The target is the zebrafish UPF0764 protein C16orf89 homolog: DVIDNILMSLSKGITYFDMQGSNINLDGVVGYIILQAQLREATRTWPHSDFLSLSQRAAAISMLKRLSKSLSTAASTLQETDPKYFKEFEPILDSSFWSLPGEWSSTDPSLVYTSVRAMECYDEHMSDKCMTFLLGTWKDNGTPCIVTKTCRDTMTQFGCPHYSLSHQLLYFMIGTMKGCSKMLKGDLRLSRVNITVGHYKRIFCSNMMKSNQDIFKNSLTGQMQDIFIENILLCGLVGFSDFYKLDWLQSILTWQDQEAGCFGKEEDISHIFEEFLDAPHKRVKRREKTLTDGCSSHMTGVAVSALGGFLNFYLSEQDITKRPII

The starting binder is a 123-residue nanobody: DVQLVESGGGLVQPGGSLRLSCAASGFTFSSYAVGWFRQAPGKEREFIGAISGSGDNRWYAVEEKGRFTISRDNSKNTLYLQMNSLRPEDTAVYYCAKATKMPFFDESSYDYWGQGTLVTVSS

A model of the two together, with the target as the first chain:
Amino acid sequence: DVIDNILMSLSKGITYFDMQGSNINLDGVVGYIILQAQLREATRTWPHSDFLSLSQRAAAISMLKRLSKSLSTAASTLQETDPKYFKEFEPILDSSFWSLPGEWSSTDPSLVYTSVRAMECYDEHMSDKCMTFLLGTWKDNGTPCIVTKTCRDTMTQFGCPHYSLSHQLLYFMIGTMKGCSKMLKGDLRLSRVNITVGHYKRIFCSNMMKSNQDIFKNSLTGQMQDIFIENILLCGLVGFSDFYKLDWLQSILTWQDQEAGCFGKEEDISHIFEEFLDAPHKRVKRREKTLTDGCSSHMTGVAVSALGGFLNFYLSEQDITKRPII
Amino acid sequence: DVQLVESGGGLVQPGGSLRLSCAASGFTFSSYAVGWFRQAPGKEREFIGAISGSGDNRWYAVEEKGRFTISRDNSKNTLYLQMNSLRPEDTAVYYCAKATKMPFFDESSYDYWGQGTLVTVSS
């Protein structure tokens, strides 16, 4: 029945995108692009064990068709409304860019930092620039797979919190998916230690896991919900299946606005908690876009793609698909 | 009461092999990364390799060029270093150490050290 709950939530998220996709910024649209890749893989590999499984697959196929149509429109709108940002990140607006994991692995608590900085290590401007060097979009006809000293130092430093940590992982993910692995590997040898891209991804995800465990224990507030989901999305895409926990899934499902199908609506009592959520929560990324209906573009995007990751994980486990719905 | 005790050092001829052990006690061994360092006479201590708590991740100094293999047995609270194709330059006191933070190639990331075991490579 977990598969049905995921599919119901994704359907609401896709309906939201059908209606609001022209208002969702690039960061949110990328989440739907990743979902498109995830649904394509799920429908290709769906187990054919019974009537319920066939019905679920048919729903996923229908959702994939709807999503693919709406994404074409959304991409055209982004090109018109934010042409510079669109040009810089156009390569990741293609579902074929996003590799899905072939094997599952687990994080390692021995790789967790003993201390984490109080402030983000760098801003989104630095992060975006480093990614454009990998993508080759840093200028017209730019060379891809450029790893500058500044970007290397920034993206390999340890101890970063929240979004600077998740973007360090994303940097290596984009570099890998773009085909920059040789350039990334070569530059990582400055420490005279053979640290691989895989080592960095596991270190970052081990710390993202620790962060999520701490967030889950202490109370899931609106701003912390966004990074909590982003960590699941990114580390799940790398293949760290210990992020796919049932109680984490159930929490994400409860955060969806049941009427709109989006995520991240402001709480009317948030003013009471604002002083409690001081300092570290103010470092939520600057590309957040709140839509006119109060929905978060970024949180909606990471939520639907994280749920797509849950879908693919539970289908691959087959234990969930054996359970009767009745 | 954290203790790390190296053993297995000794005299070996060039081209030979040696397996070092490090017995750990006083902490939950499987929860921490552990590493090997060495110090040749008159030189600074240098990183050889480290292994994560689970044993699934290993790091090696580039200079070792695949001659050394680090491993651990969490059921025996023991860290190992298999050294092959030994050279006179490998003559050093070898130390095991318990990591507390990243990066594992920095000495400052380690809070407890063994007393060391001497490896001499000569004819």

The site joins two stretches of the target, Asp108 to Thr114 and Leu188 to Ile203, with Phe158. It mixes hydrophobic side chains such as Leu111, Val193 and Ile203 with polar ones such as Asp108, His199 and Arg202. Numbering runs sequentially along each chain, not by an antibody scheme. All structures and binding changes here are computed predictions rather than laboratory observations.

## Round 1: position 33

Each round alters the best design so far, called the parent. What does p.Ala33Asp do in CDR1, where alanine only grazes target Ser110?

Predicted binding is weaker, and the parent stays. The variant has no reliable pose, so contacts cannot explain the loss, though a carboxylate might be unwelcome near target Asp108.

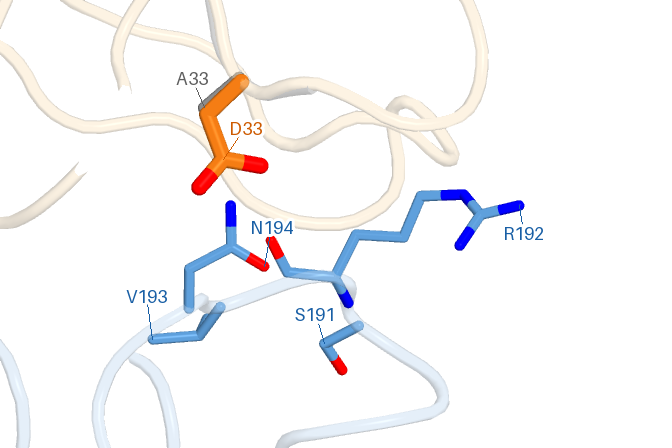
The p.Ala33Asp pose with the parent overlaid, showing the old side chain in gray, the new in orange, and target Ser191, Arg192, Val193 and Asn194 in blue. In every panel, a dashed line is a polar contact in that particular model; the description keeps to bonds found in a majority of the models.

## Round 2: position 102

Met102 in CDR3 rests against target Tyr113, Phe158 and Ile203. How does this hydrophobic patch receive p.Met102Tyr?

The substitution weakens predicted binding and is dropped. The binder cannot be placed with confidence, so it is only a guess that tyrosine's hydroxyl or rigid shape fits poorly where flexible methionine can adapt.

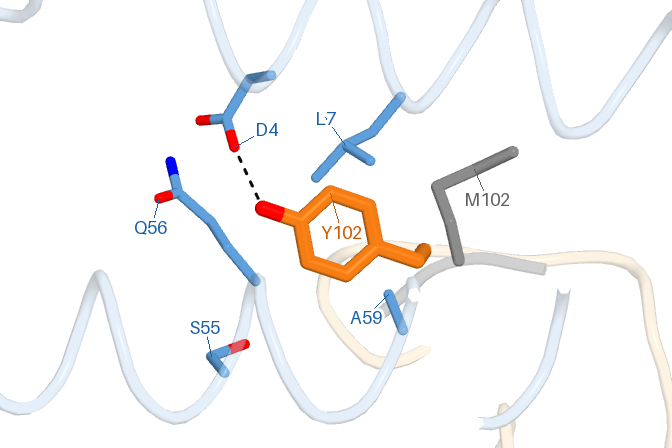
The p.Met102Tyr pose with the parent overlaid, beside target Asp4, Leu7, Ser55, Gln56 and Ala59.

## Round 3: position 102

What if the same methionine, against target Tyr113, Phe158 and Ile203, is replaced through p.Met102Trp?

Predicted binding is stronger, and this variant becomes the parent. Trp102 keeps those partners, adds target Leu111, and forms backbone-to-backbone hydrogen bonds with target Val112 and Thr114. Elsewhere, binder Asn57 and Trp59 gain packing against target His199 and Val193 respectively, while binder Phe105 leaves target Ile195. Given tyrosine's result, the benefit probably lies in how the broad indole fills the patch, rather than in aromaticity alone.

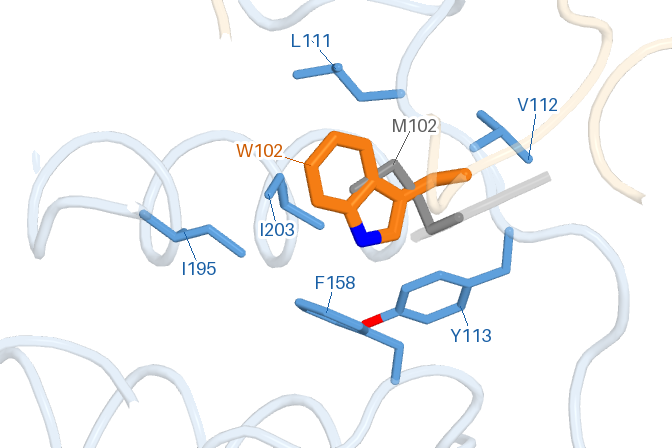
The p.Met102Trp substitution among target Leu111, Val112, Tyr113, Phe158, Ile195 and Ile203.

## Round 4: position 104

Further along CDR3, Phe104 lies against target Ser110 and Leu111. What follows from p.Phe104Ser?

Much weaker predicted binding follows, so phenylalanine stays. No trustworthy pose emerges, but a small polar serine is unlikely to cover the target's leucine as a phenyl ring does.

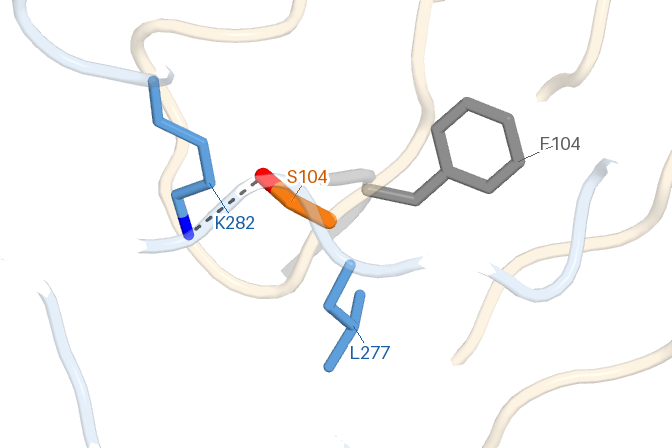
The p.Phe104Ser pose with the parent overlaid, beside target Leu277 and Lys282.

## Round 5: position 57

In CDR2, Asn57 leans on target His199. How does the shorter side chain of p.Asn57Ser fare?

It strengthens predicted binding and is carried forward. Ser57 hydrogen-bonds to target Arg202, and binder Ser54 gains a backbone hydrogen bond to target Asp108. Binder Val62 and Phe105 also settle against target Asn194 and Ser191 respectively. A smaller polar residue may let the loop seat more comfortably.

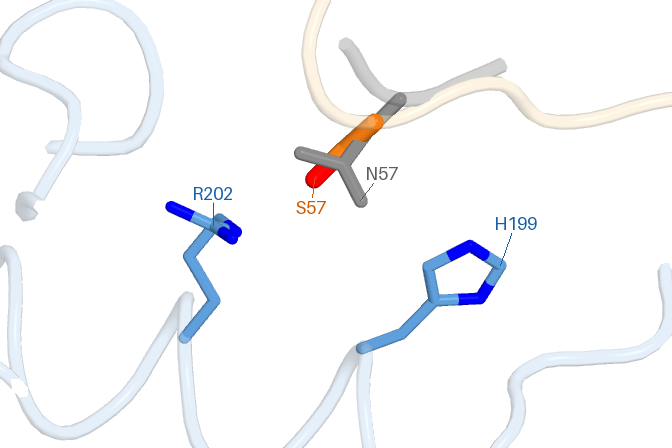
The p.Asn57Ser substitution with target His199 and Arg202.

## Round 6: position 33

Binder Ala33 still makes only glancing contact with target Ser110. What happens with p.Ala33His?

Predicted binding is far weaker, and alanine is retained. His33 hydrogen-bonds to target Asp108 and Ser110, and new contacts appear elsewhere, including a salt bridge from binder Glu46 to target Arg192. However, binder Ser52, Gly53 and Ser54 each lose a hydrogen bond to that same aspartate or serine. Histidine seems to displace CDR2 from its partners, and together with the aspartate result this suggests that position 33 has little room.

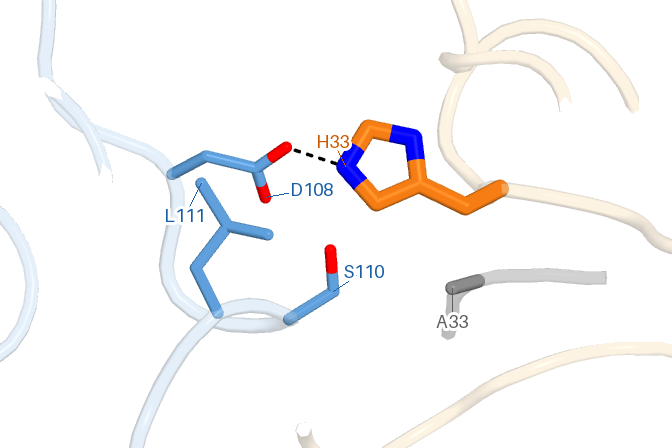
The p.Ala33His substitution with target Asp108, Ser110 and Leu111.

## Round 7: position 59

Trp59 in CDR2 touches target Leu111, Val193 and His199, and hydrogen-bonds to that histidine. What is the effect of p.Trp59Phe?

Predicted binding becomes far stronger, making this the new parent. Phe59 gives up the hydrogen bond and target Val193, keeps Leu111 and His199, and reaches Ile203. Binder Tyr60 gains a backbone hydrogen bond with target Asn194 and binder Trp102 meets target Ile195, although binder Glu63 loses its salt bridge to target Arg192. The smaller ring plausibly lets the hydrophobic surfaces fit together more closely.

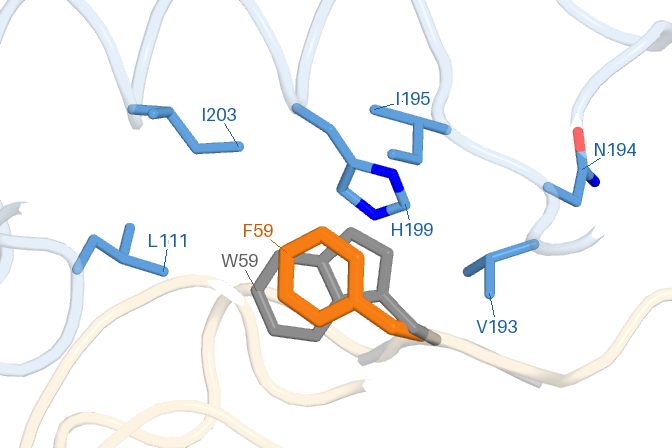
The p.Trp59Phe substitution among target Leu111, Val193, Asn194, Ile195, His199 and Ile203.

## Round 8: positions 55 and 102

Binder Gly55 skims target Asp108, while binder Trp102 contacts target Leu111, Tyr113, Phe158, Ile195 and Ile203 and bonds to the backbone of Val112. What comes of pairing p.Gly55Lys with p.Trp102Met?

The pair leaves predicted binding much weaker, and neither is kept. Lys55 finds no lasting partner. Met102 holds most of tryptophan's contacts and adds some with target Val112 and Thr114, but misses Ile195. In CDR2, Gly53 and Ser57 lose hydrogen bonds to target Asp108 and Arg202 respectively. Round 3 suggests that removing tryptophan contributes, but lysine's share cannot be separated.

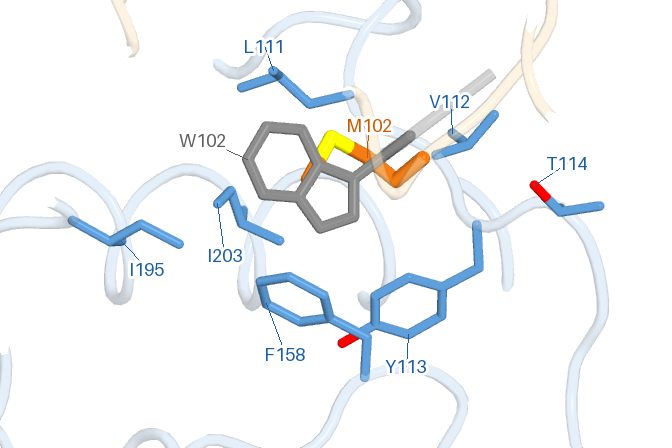
The p.Trp102Met substitution among target Leu111, Val112, Tyr113, Thr114, Phe158, Ile195 and Ile203.

## Round 9: position 59

Binder Phe59 sits against target Leu111, His199 and Ile203. How does this mixed surface respond to p.Phe59Glu?

With glutamate, predicted binding is far weaker, so the parent stands. Glu59 hydrogen-bonds to target His199 but abandons Leu111 and Ile203. Its binder neighbors Arg58 and Tyr60 lose backbone hydrogen bonds to target His199 and Asn194 respectively. Both tryptophan and glutamate bond to the histidine and both trail phenylalanine, which suggests that nonpolar fit matters more here.

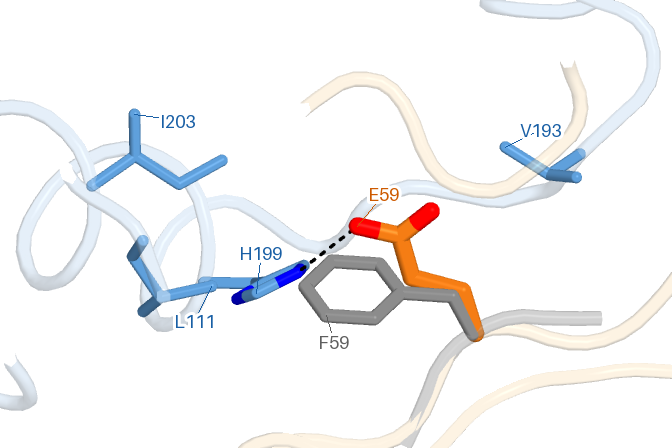
The p.Phe59Glu substitution with target Leu111, Val193, His199 and Ile203.

## Round 10: positions 54 and 101

Binder Ser54 hydrogen-bonds to target Asp108 through backbone and side chain, and binder Lys101 rests on target Thr114. What do p.Ser54Tyr and p.Lys101Leu do together?

Predicted binding is essentially unchanged, and the parent remains. Tyr54 keeps the backbone bond and trades the other for packing against target Asp108 and Pro109. Leu101 spreads over target Val112, Tyr113 and Thr114. Binder Glu63 regains its salt bridge, but binder Asp56 approaches the like charge of target Asp108. Gains and costs may cancel.

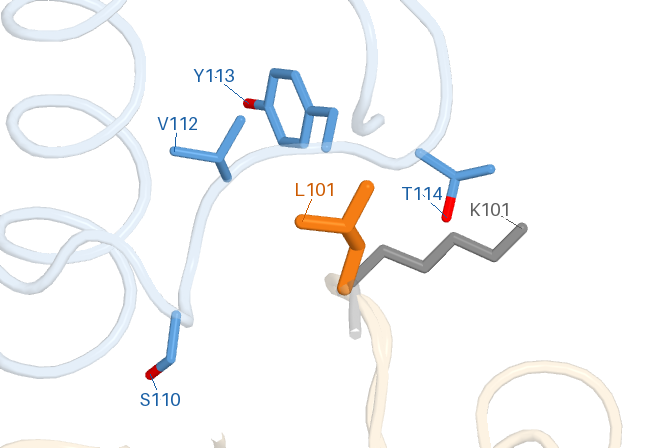
The p.Lys101Leu substitution with target Ser110, Val112, Tyr113 and Thr114.

## Round 11: positions 101 and 105

In CDR3, Lys101 contacts target Thr114 and Phe105 contacts target Val193. Where does combining p.Lys101Gly with p.Phe105Tyr lead?

It leads to stronger predicted binding, and both substitutions enter the parent. Gly101 only brushes target Ser110, Val112 and Thr114, while Tyr105 covers target Ser191 as well as Val193. Binder Gly53 loses a backbone hydrogen bond to target Asp108. Glycine may ease the loop's turn and tyrosine may suit a partly polar edge, but neither is tested alone.

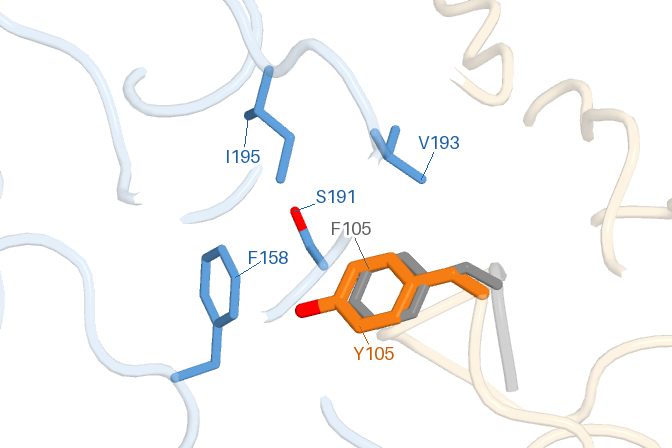
The p.Phe105Tyr substitution with target Phe158, Ser191, Val193 and Ile195.

## Round 12: position 32

Tyr32 in CDR1 scarcely reaches target Ser110. What does p.Tyr32Thr change?

Predicted binding stays about level, and the substitution is not adopted. Thr32 makes the same faint contact, and binder Phe104 stops packing against target Ser110. Position 32 appears to be peripheral.

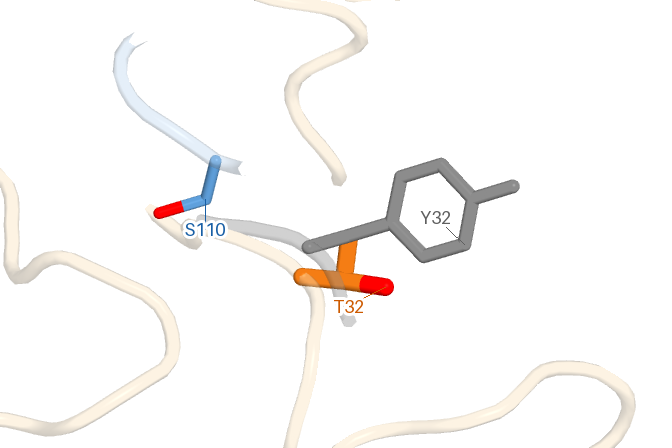
The p.Tyr32Thr substitution beside target Ser110.

## Round 13: position 56

Asp56 in CDR2 lightly touches target Arg202. What happens when p.Asp56Thr removes its charge?

There is little difference in predicted binding, so aspartate stays. Thr56 has only marginal contact with target Asp108 and Arg202, and probably neither side chain engages enough to matter.

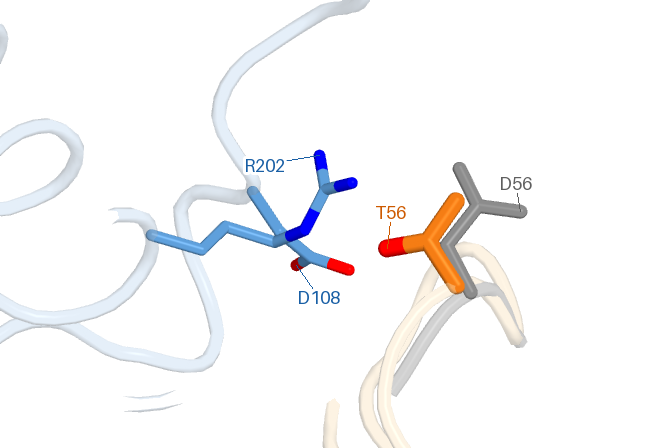
The p.Asp56Thr substitution with target Asp108 and Arg202.

## Round 14: position 55

Binder Gly55 lies just within reach of target Asp108. How does p.Gly55Glu compare?

The variant roughly matches the parent in predicted binding and does not replace it. Glu55 has no steady contact and may face solvent. Binder Asp56 gains a salt bridge to target Arg202, and binder Ser54 and Val62 add packing, without evident benefit.

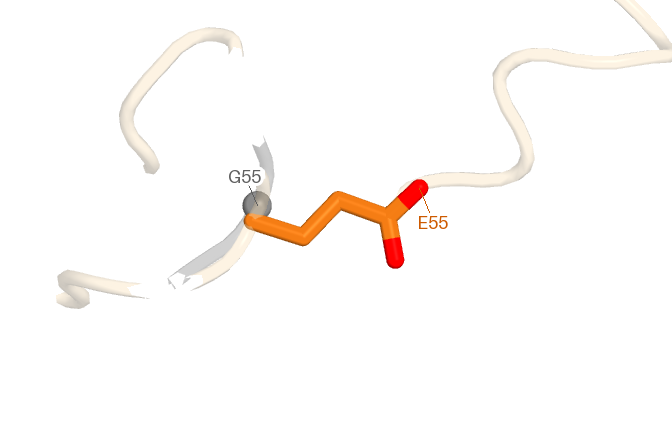
The p.Gly55Glu substitution, with no target residue near enough to draw.

## The resulting design

The best design carries p.Asn57Ser, p.Trp59Phe, p.Lys101Gly, p.Met102Trp and p.Phe105Tyr, and its predicted binding is far stronger than the starting binder's, with a confidently modelled interface.

Its sequence is: DVQLVESGGGLVQPGGSLRLSCAASGFTFSSYAVGWFRQAPGKEREFIGAISGSGDSRFYAVEEKGRFTISRDNSKNTLYLQMNSLRPEDTAVYYCAKATGWPFYDESSYDYWGQGTLVTVSS

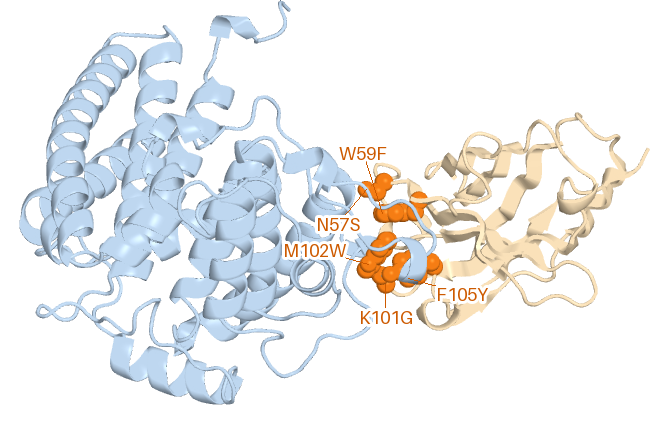
The whole complex, with the target in pale blue, the binder in pale orange and side chains that differ from the start as orange spheres.

For this target, the predictions favor aromatic residues matched to their places. Binder position 102 does best with tryptophan, spanning target Leu111, Tyr113, Phe158, Ile195 and Ile203. Phenylalanine is preferred at 59, against target Leu111, His199 and Ile203, and at 104, over target Ser110 and Leu111. Binder Tyr105 and Gly101 are favored as a pair.

Around this core, the predictions favor small residues: alanine at 33, serine at 57, and binder Ser52, Gly53 and Ser54 hydrogen-bonding to target Asp108 and Ser110. Framework residues Phe47, Val62 and Glu63 complete the interface at target Arg192 and Val193. The binder tolerates threonine at 32 or 56 and glutamate at 55. The choices to avoid are aspartate or histidine at 33, glutamate at 59, tyrosine at 102 and serine at 104. A new hydrogen bond appears to be a poor trade here when it costs hydrophobic packing or dislodges CDR2.